Engineer: The target is a GIY-YIG nuclease family protein from Pseudomonas, possibly just one domain of it.

Target sequence: MKFYRFDPQKLVMPVMHDVQVDSDLVGLILQARPKDCIVLAGWDARAQIGNVSAFGIVMTVDQASGRAKILWRETDITLRPSSSGRRYWEQTKHWFAFAPDVVNRYGLPDLHAEYFPDIAGFDIPVPPPPVRSVSQPSSSPTGGYVYVIRSKLGFKIGKTIHLKARTRLFEVKLPFPISLEHYAWFDDYTYAERSLHLAYQAKRLEGEWFDLDASDLKQIKTLGKSVPVAGL

Starting minibinder, 74 residues: SEEVSFYLKGGVLSEDDKEFLRRLIREYSEEHFDPEKIEKNKDELAEFVAEAFFFGVSVPFALRRGMKYIEENQ

The predicted pose of the binder on its target:
Amino acid sequence: MKFYRFDPQKLVMPVMHDVQVDSDLVGLILQARPKDCIVLAGWDARAQIGNVSAFGIVMTVDQASGRAKILWRETDITLRPSSSGRRYWEQTKHWFAFAPDVVNRYGLPDLHAEYFPDIAGFDIPVPPPPVRSVSQPSSSPTGGYVYVIRSKLGFKIGKTIHLKARTRLFEVKLPFPISLEHYAWFDDYTYAERSLHLAYQAKRLEGEWFDLDASDLKQIKTLGKSVPVAGL
Amino acid sequence: SEEVSFYLKGGVLSEDDKEFLRRLIREYSEEHFDPEKIEKNKDELAEFVAEAFFFGVSVPFALRRGMKYIEENQ
Repeated sequence: MKFYRFDPQKLVMPVMHDVQVDSDLVGLILQARPKDCIVLAGWDARAQIGNVSAFGIVMTVDQASGRAKILWRETDITLRPSSSGRRYWEQTKHWFAFAPDVVNRYGLPDLHAEYFPDIAGFDIPVPPPPVRSVSQPSSSPTGGYVYVIRSKLGFKIGKTIHLKARTRLFEVKLPFPISLEHYAWFDDYTYAERSLHLAYQAKRLEGEWFDLDASDLKQIKTLGKSVPVAGL
Repeated sequence: SEEVSFYLKGGVLSEDDKEFLRRLIREYSEEHFDPEKIEKNKDELAEFVAEAFFFGVSVPFALRRGMKYIEENQ
């Protein structure tokens, strides 16, 4: 099983079961084999980290059309590359294979097994894996966005430091339209998200999903700072 | 071996994708779901199951939310 980084900003995804990438990247994706993993990761130059927003398992590759069928799972994983790895992320390389020693250093096979434990046959994983970081969690507060997504499933309360990349992932990867209902900046966004999850615990449906009403949304919209994100 | 497809991004689901999701719906259906309502709405419920898989939530949850949505919009 090989692992390939793919830049979410270079996604051109017109259909659910077919990944159509930028023409410059088509030849690279055709190297992928069934059961290989796509690591959908943006680069944060300020923090010097790769932010993994999804894992994709390659199911089939149609070499005649240059298309791949990929099963995606949402993630929130942080990768911290070595100094030589950072150069690769910082250059305009939008698609690359992880070297075997890098795969092991990041623990990618174990992370993959947590997100795709029962993909063979009809065994479909039931609960989501917990959010993971390759690095040790910091005890210091981290600033970032808390956001609310509306969909047919209900309301998702999530957190991110990369709001535009996160919302683009939802727009590209979901079978129905979703609405970014609200977002706000918090100086300690992990505490803010946790506090909201606890405050609305009685309305929890499953995981990070809640059956919020209009009064709940109005109250949530009073929290945090308005720090606009371009293009949202 | 089973044909497998990805469950993400709103394009047209293939017939193989739909059939795979219909098997999941039947396999994870609880006694509390009316089989005739499930079968009648299986294509729309497949979209809920596909979204639920992306977010890593359960098939029973997807079916409950899907059936509630369908009933509220009929």

Where is the site?

Analyst: It spans target strand residues such as L71 and W72 and loops around H17, L153, F176 and E206. All structures and outcomes here are computed predictions, not measurements. The starting design has no reliable placement, so its contacts are unknown.

Engineer: Before I order K9Y in binder helix 1 with F61H and R65P in helix 4, do they hurt predicted binding?

Analyst: Yes, it suffers, and the start remains the parent sequence. The placement stays uncertain. Proline may disrupt helix 4, but no substitution is isolated.

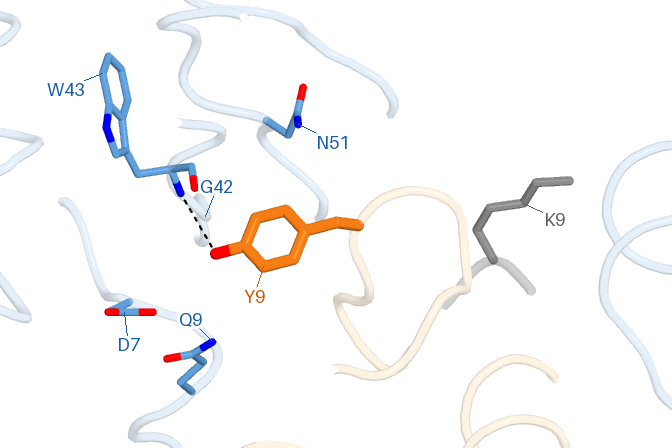
K9Y near target D7, Q9 and W43, with old side chains gray, new ones orange and target residues blue. In every panel, a dashed line is a polar contact in that particular model; the description keeps to bonds found in a majority of the models.

Engineer: With F48H and F53H in helix 3, plus F61L, is the predicted binder stronger or weaker?

Analyst: Weaker, and again without a trustworthy pose. Losing hydrophobic surface is a possible cause.

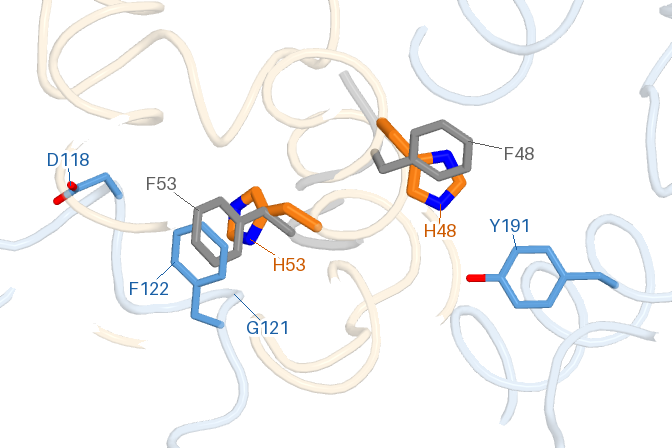
F48H and F53H near target D118, F122 and Y191.

Engineer: Rate S5A and L8N in helix 1, with Y69E in helix 4, for predicted binding.

Analyst: Harmful, most likely. The binder still has no settled position, so contacts offer no explanation.

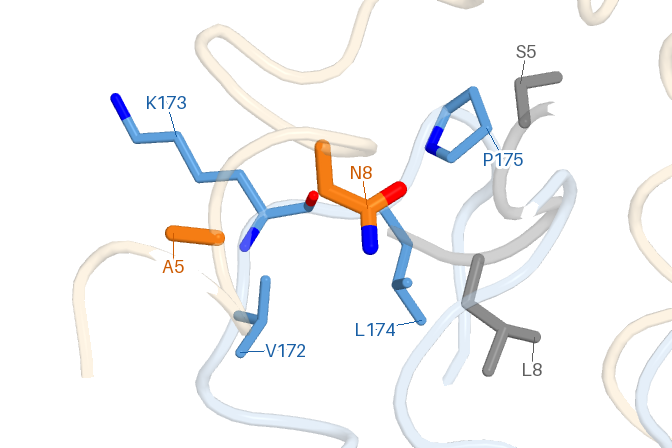
S5A and L8N near target V172, K173 and L174.

Engineer: Would E44N and E51M, removing negative charges from helix 3, be expected to raise or lower binding?

Analyst: Raise it, most likely, and this variant becomes the parent sequence. A pose emerges with M51 against target L153 and F176, while N44 makes no lasting contact. Methionine plausibly suits that greasy patch better than glutamate, though the substitutions aren't separated.

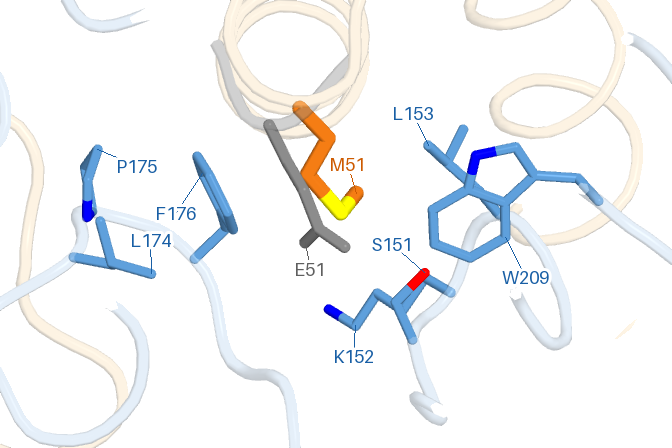
E51M near target L153, F176 and W209.

Engineer: Binder F20 rests on target F122, V57 grazes P125, L153, E206 and W209, and F61 meets L153, L205 and E206. Where does F20P, V57R and F61L stand in predicted binding?

Analyst: Far behind the parent sequence, and the pose becomes unreliable. Proline could break helix 2, and the other substitutions could disturb packing; their shares are unknown.

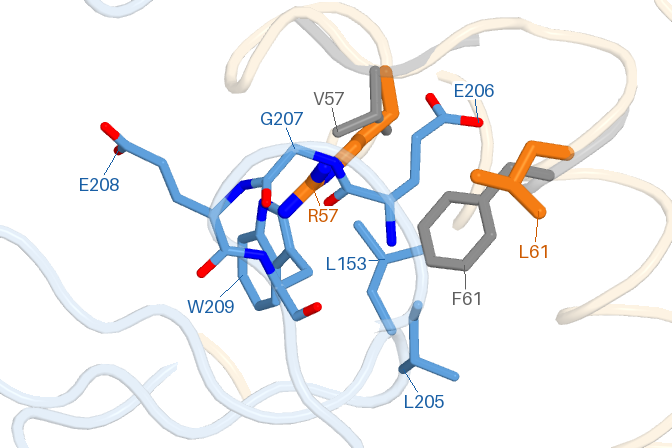
V57R and F61L on the earlier pose, near target L153, L205 and E206.

Engineer: Binder F54 nestles among target W72, L169, F170, L174 and F176, with a backbone hydrogen bond to E74. Can I order F54W without expecting weaker binding?

Analyst: Yes, predicted binding improves, and W54 is carried forward. It keeps those contacts and adds packing with target A54 and E74, perhaps filling the hollow better. The pose also shifts, bringing binder F20, Y28 and F53 onto target I124, V126 and P127, respectively.

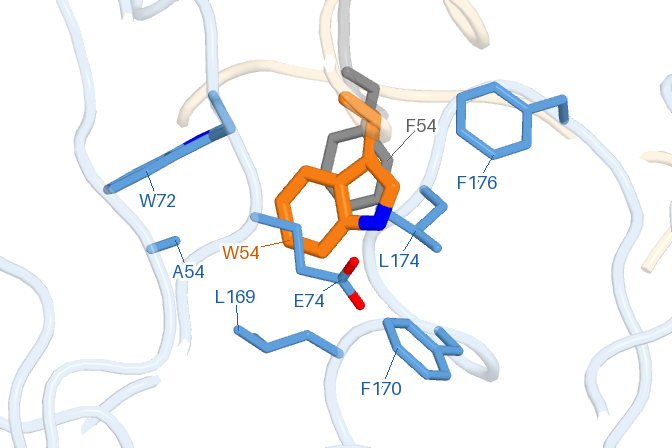
F54W among target W72, F170, L174 and F176.

Engineer: Binder A50, in helix 3, lies against target F176. Does A50D hurt predicted binding?

Analyst: Yes, severely. D50 still meets F176, but the binder adopts a different pose. Pressing a carboxylate against an aromatic ring probably costs it favorable contact with water.

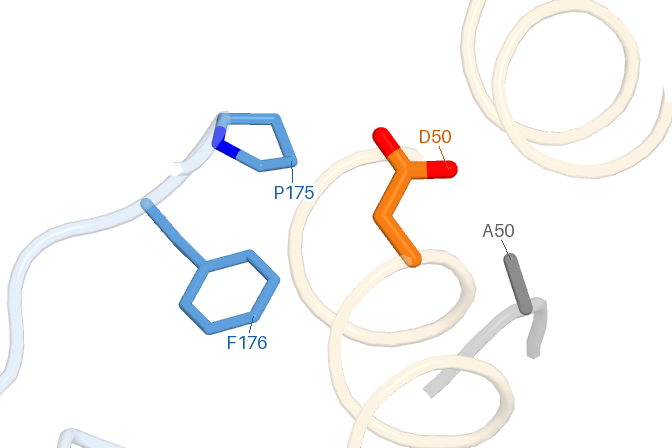
A50D near target P175 and F176.

Engineer: Binder loop residue V12 has no consistent target contact. Would V12I make a stronger or weaker predicted binder?

Analyst: Neither; it's comparable, so the parent sequence stays. I12 also finds no partner, which may explain the indifference, although binder F20 leaves target I124.

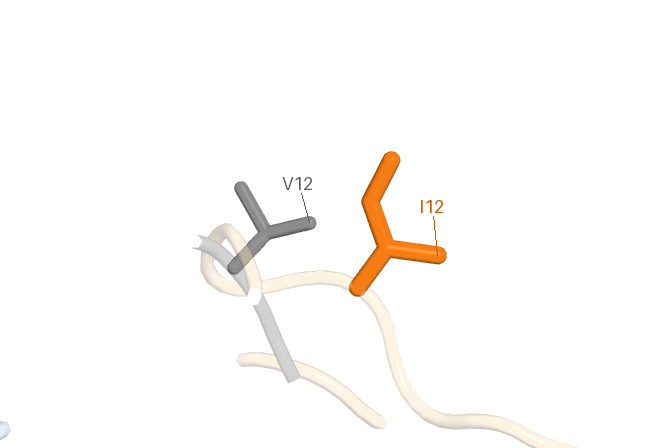
V12I, with no target residue close enough to draw.

Engineer: Binder S5 also lacks a regular partner. Rate S5E for predicted binding.

Analyst: Neutral, most likely, and it isn't kept. E5 only brushes target K10 and V21. The pose shifts, losing contacts with target I124, V126 and P127 at no evident net cost.

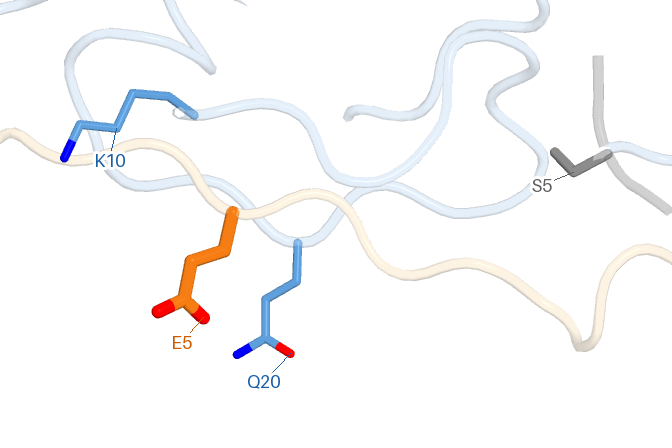
S5E near target K10 and Q20.

Engineer: Binder D16, in helix 2, skims target K69, and A50 meets F176. Would D16E with A50D be expected to raise or lower binding?

Analyst: Lower it sharply, with a different pose. E16 loses the contact, while D50 stays against F176. A50D alone does similar damage, making it the likely cause.

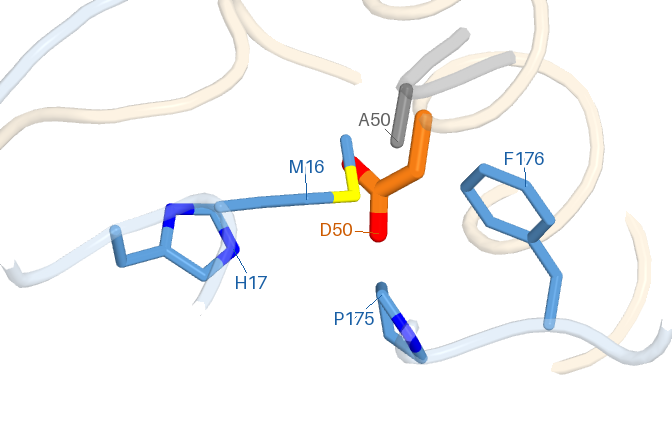
A50D near target M16, H17 and F176.

Engineer: Binder V49, in helix 3, doesn't consistently reach the target. Where does V49I stand in predicted binding?

Analyst: Level with the parent sequence, which stays. I49 likewise makes no contact, so its extra bulk probably adds little. Binder Y28 and F55 slip off target V126 and K156, respectively.

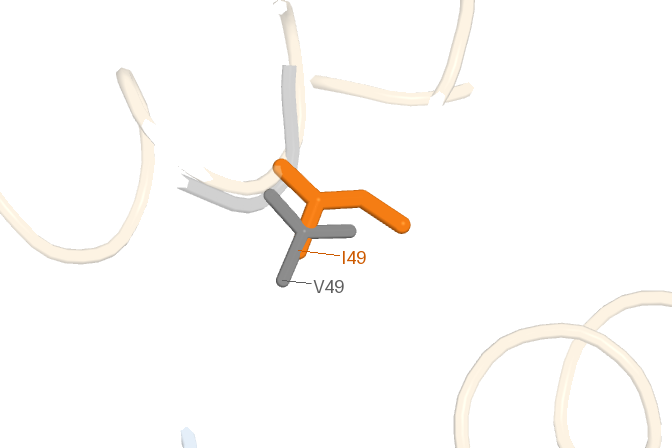
V49I, with no target residue close enough to draw.

Engineer: Binder W54 fills the hollow by target W72 and F176, and F61 contacts L205 and E206. Can I order W54F with F61W without expecting a loss?

Analyst: No, predicted binding drops. F54 gives up target A54 and F170 while gaining R73, and W61 adds L153. The pose shifts too, so neither substitution can be singled out.

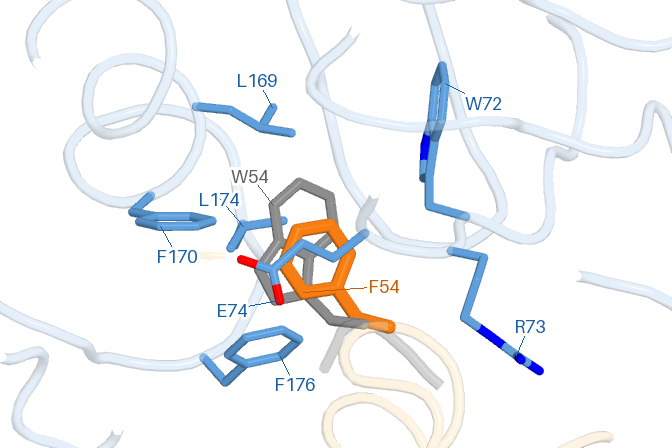
W54F near target W72, E74 and F176.

Engineer: Binder F6, in helix 1, leans on target L71. Does F6V hurt predicted binding?

Analyst: No, it's essentially neutral, and isn't adopted. In a shifted pose, V6 lightly touches target M13 and H17. The L71 contact appears dispensable here.

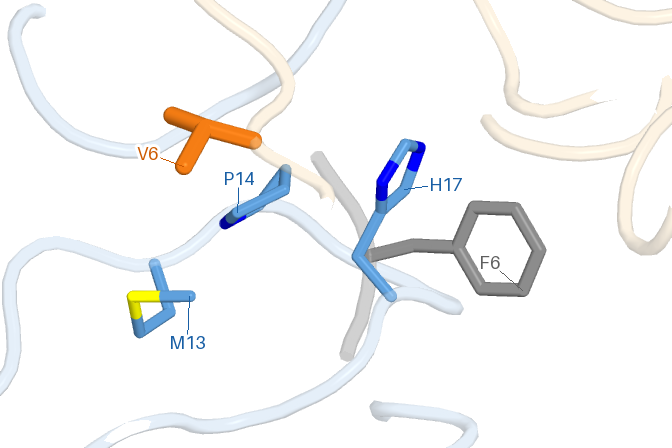
F6V near target M13, P14 and H17.

Engineer: Binder S5 and loop residue G10 have no steady partners, while W54 occupies its hollow. Do S5E, G10S and W54F make a stronger or weaker predicted binder?

Analyst: Much stronger, and this becomes the parent sequence. E5 and S10 make no lasting contacts. F54 retains aromatic packing and its backbone hydrogen bond to target E74, adding bonds to W72 and R73. As the pose shifts, binder E3 gains target M16 and a salt bridge with K69, and F6 reaches M59.

The new fit may explain the gain, but no single substitution earns the credit: S5E alone is neutral, W54F loses alongside F61W, and G10S never appears alone.

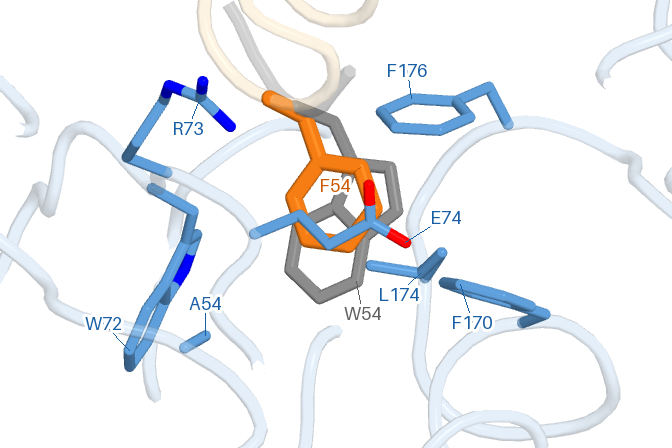
W54F among target W72, R73, E74 and F176.

Engineer: Binder A50 now touches target H17 and F176. Rate A50D for predicted binding in this background.

Analyst: Harmful, most likely. D50 keeps only F176, and the shifted binder loses E3's salt bridge to target K69 and Y7's hydrogen bond to H17. Aspartate again seems ill-suited beside that ring.

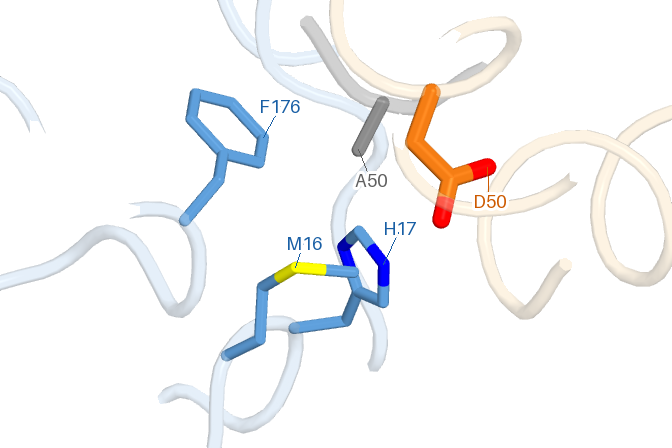
A50D near target M16, H17 and F176.

Engineer: Binder loop residue G11 just grazes target G121. Would G11D be expected to raise or lower binding?

Analyst: Lower it greatly. D11 makes no persistent contact, and the pose shifts, parting binder E3 from target K69 and F48 from L153. The loop may need glycine's backbone freedom.

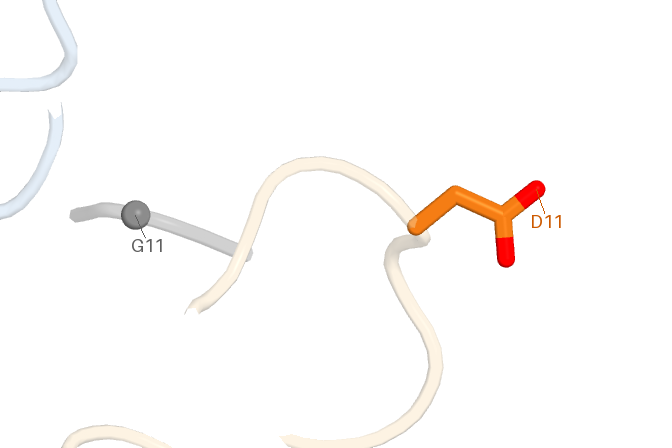
G11D, with no target residue close enough to draw.

Engineer: Binder N41, in helix 3, has no regular target contact. Where does N41M stand in predicted binding?

Analyst: Behind the parent sequence. M41 has no partner either, yet binder F48 loses target L153 and F55 loses E74. The effect seems indirect, and the contacts don't reveal its cause.

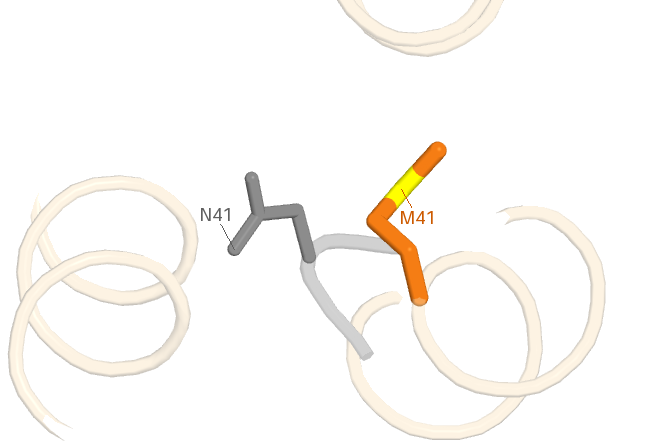
N41M, with no target residue close enough to draw.

Engineer: Which design is best overall?

Analyst: The one carrying S5E, G10S, E44N and E51M, with F54 restored. It has a confident modelled interface and is predicted to bind far better than the start.

Final sequence: SEEVEFYLKSGVLSEDDKEFLRRLIREYSEEHFDPEKIEKNKDNLAEFVAMAFFFGVSVPFALRRGMKYIEENQ

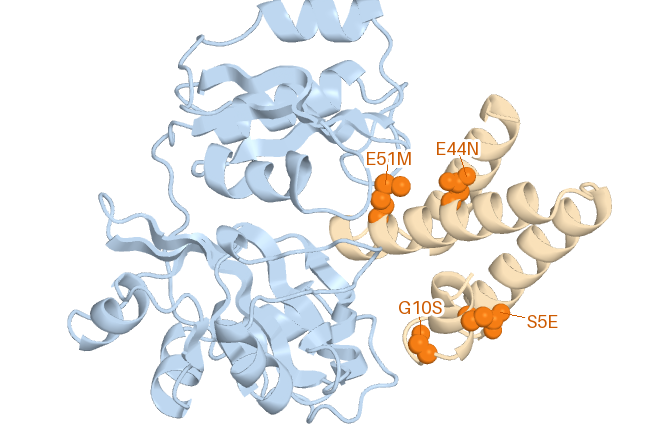
The final complex, with the target pale blue, the binder pale orange and side chains differing from the start as orange spheres.

Engineer: What does this target want from a binder?

Analyst: The predictions favor a hydrophobic face on helix 3. Binder position 54 suits an aromatic among target W72, F170, L174 and F176, with its backbone bonded to the W72–E74 strand. Tryptophan wins in one background, but the best design uses phenylalanine. Small, nonpolar A50 fits against target F176, and M51 bridges L153 and F176. Binder F48 and F55 also cover target L153, F53 meets L71, and F61 meets L205.

Polar contacts surround this core: binder E3 with target K69, E47 with K152, Y7 with H17, S58 with E206, and R65 with the L153 backbone. These come from the modelled structure and aren't individually tested.

The predictions favor keeping binder G11 and N41 and avoiding aspartate at 50. Helix prolines and histidines replacing interface phenylalanines also look risky, though they appear only in combinations.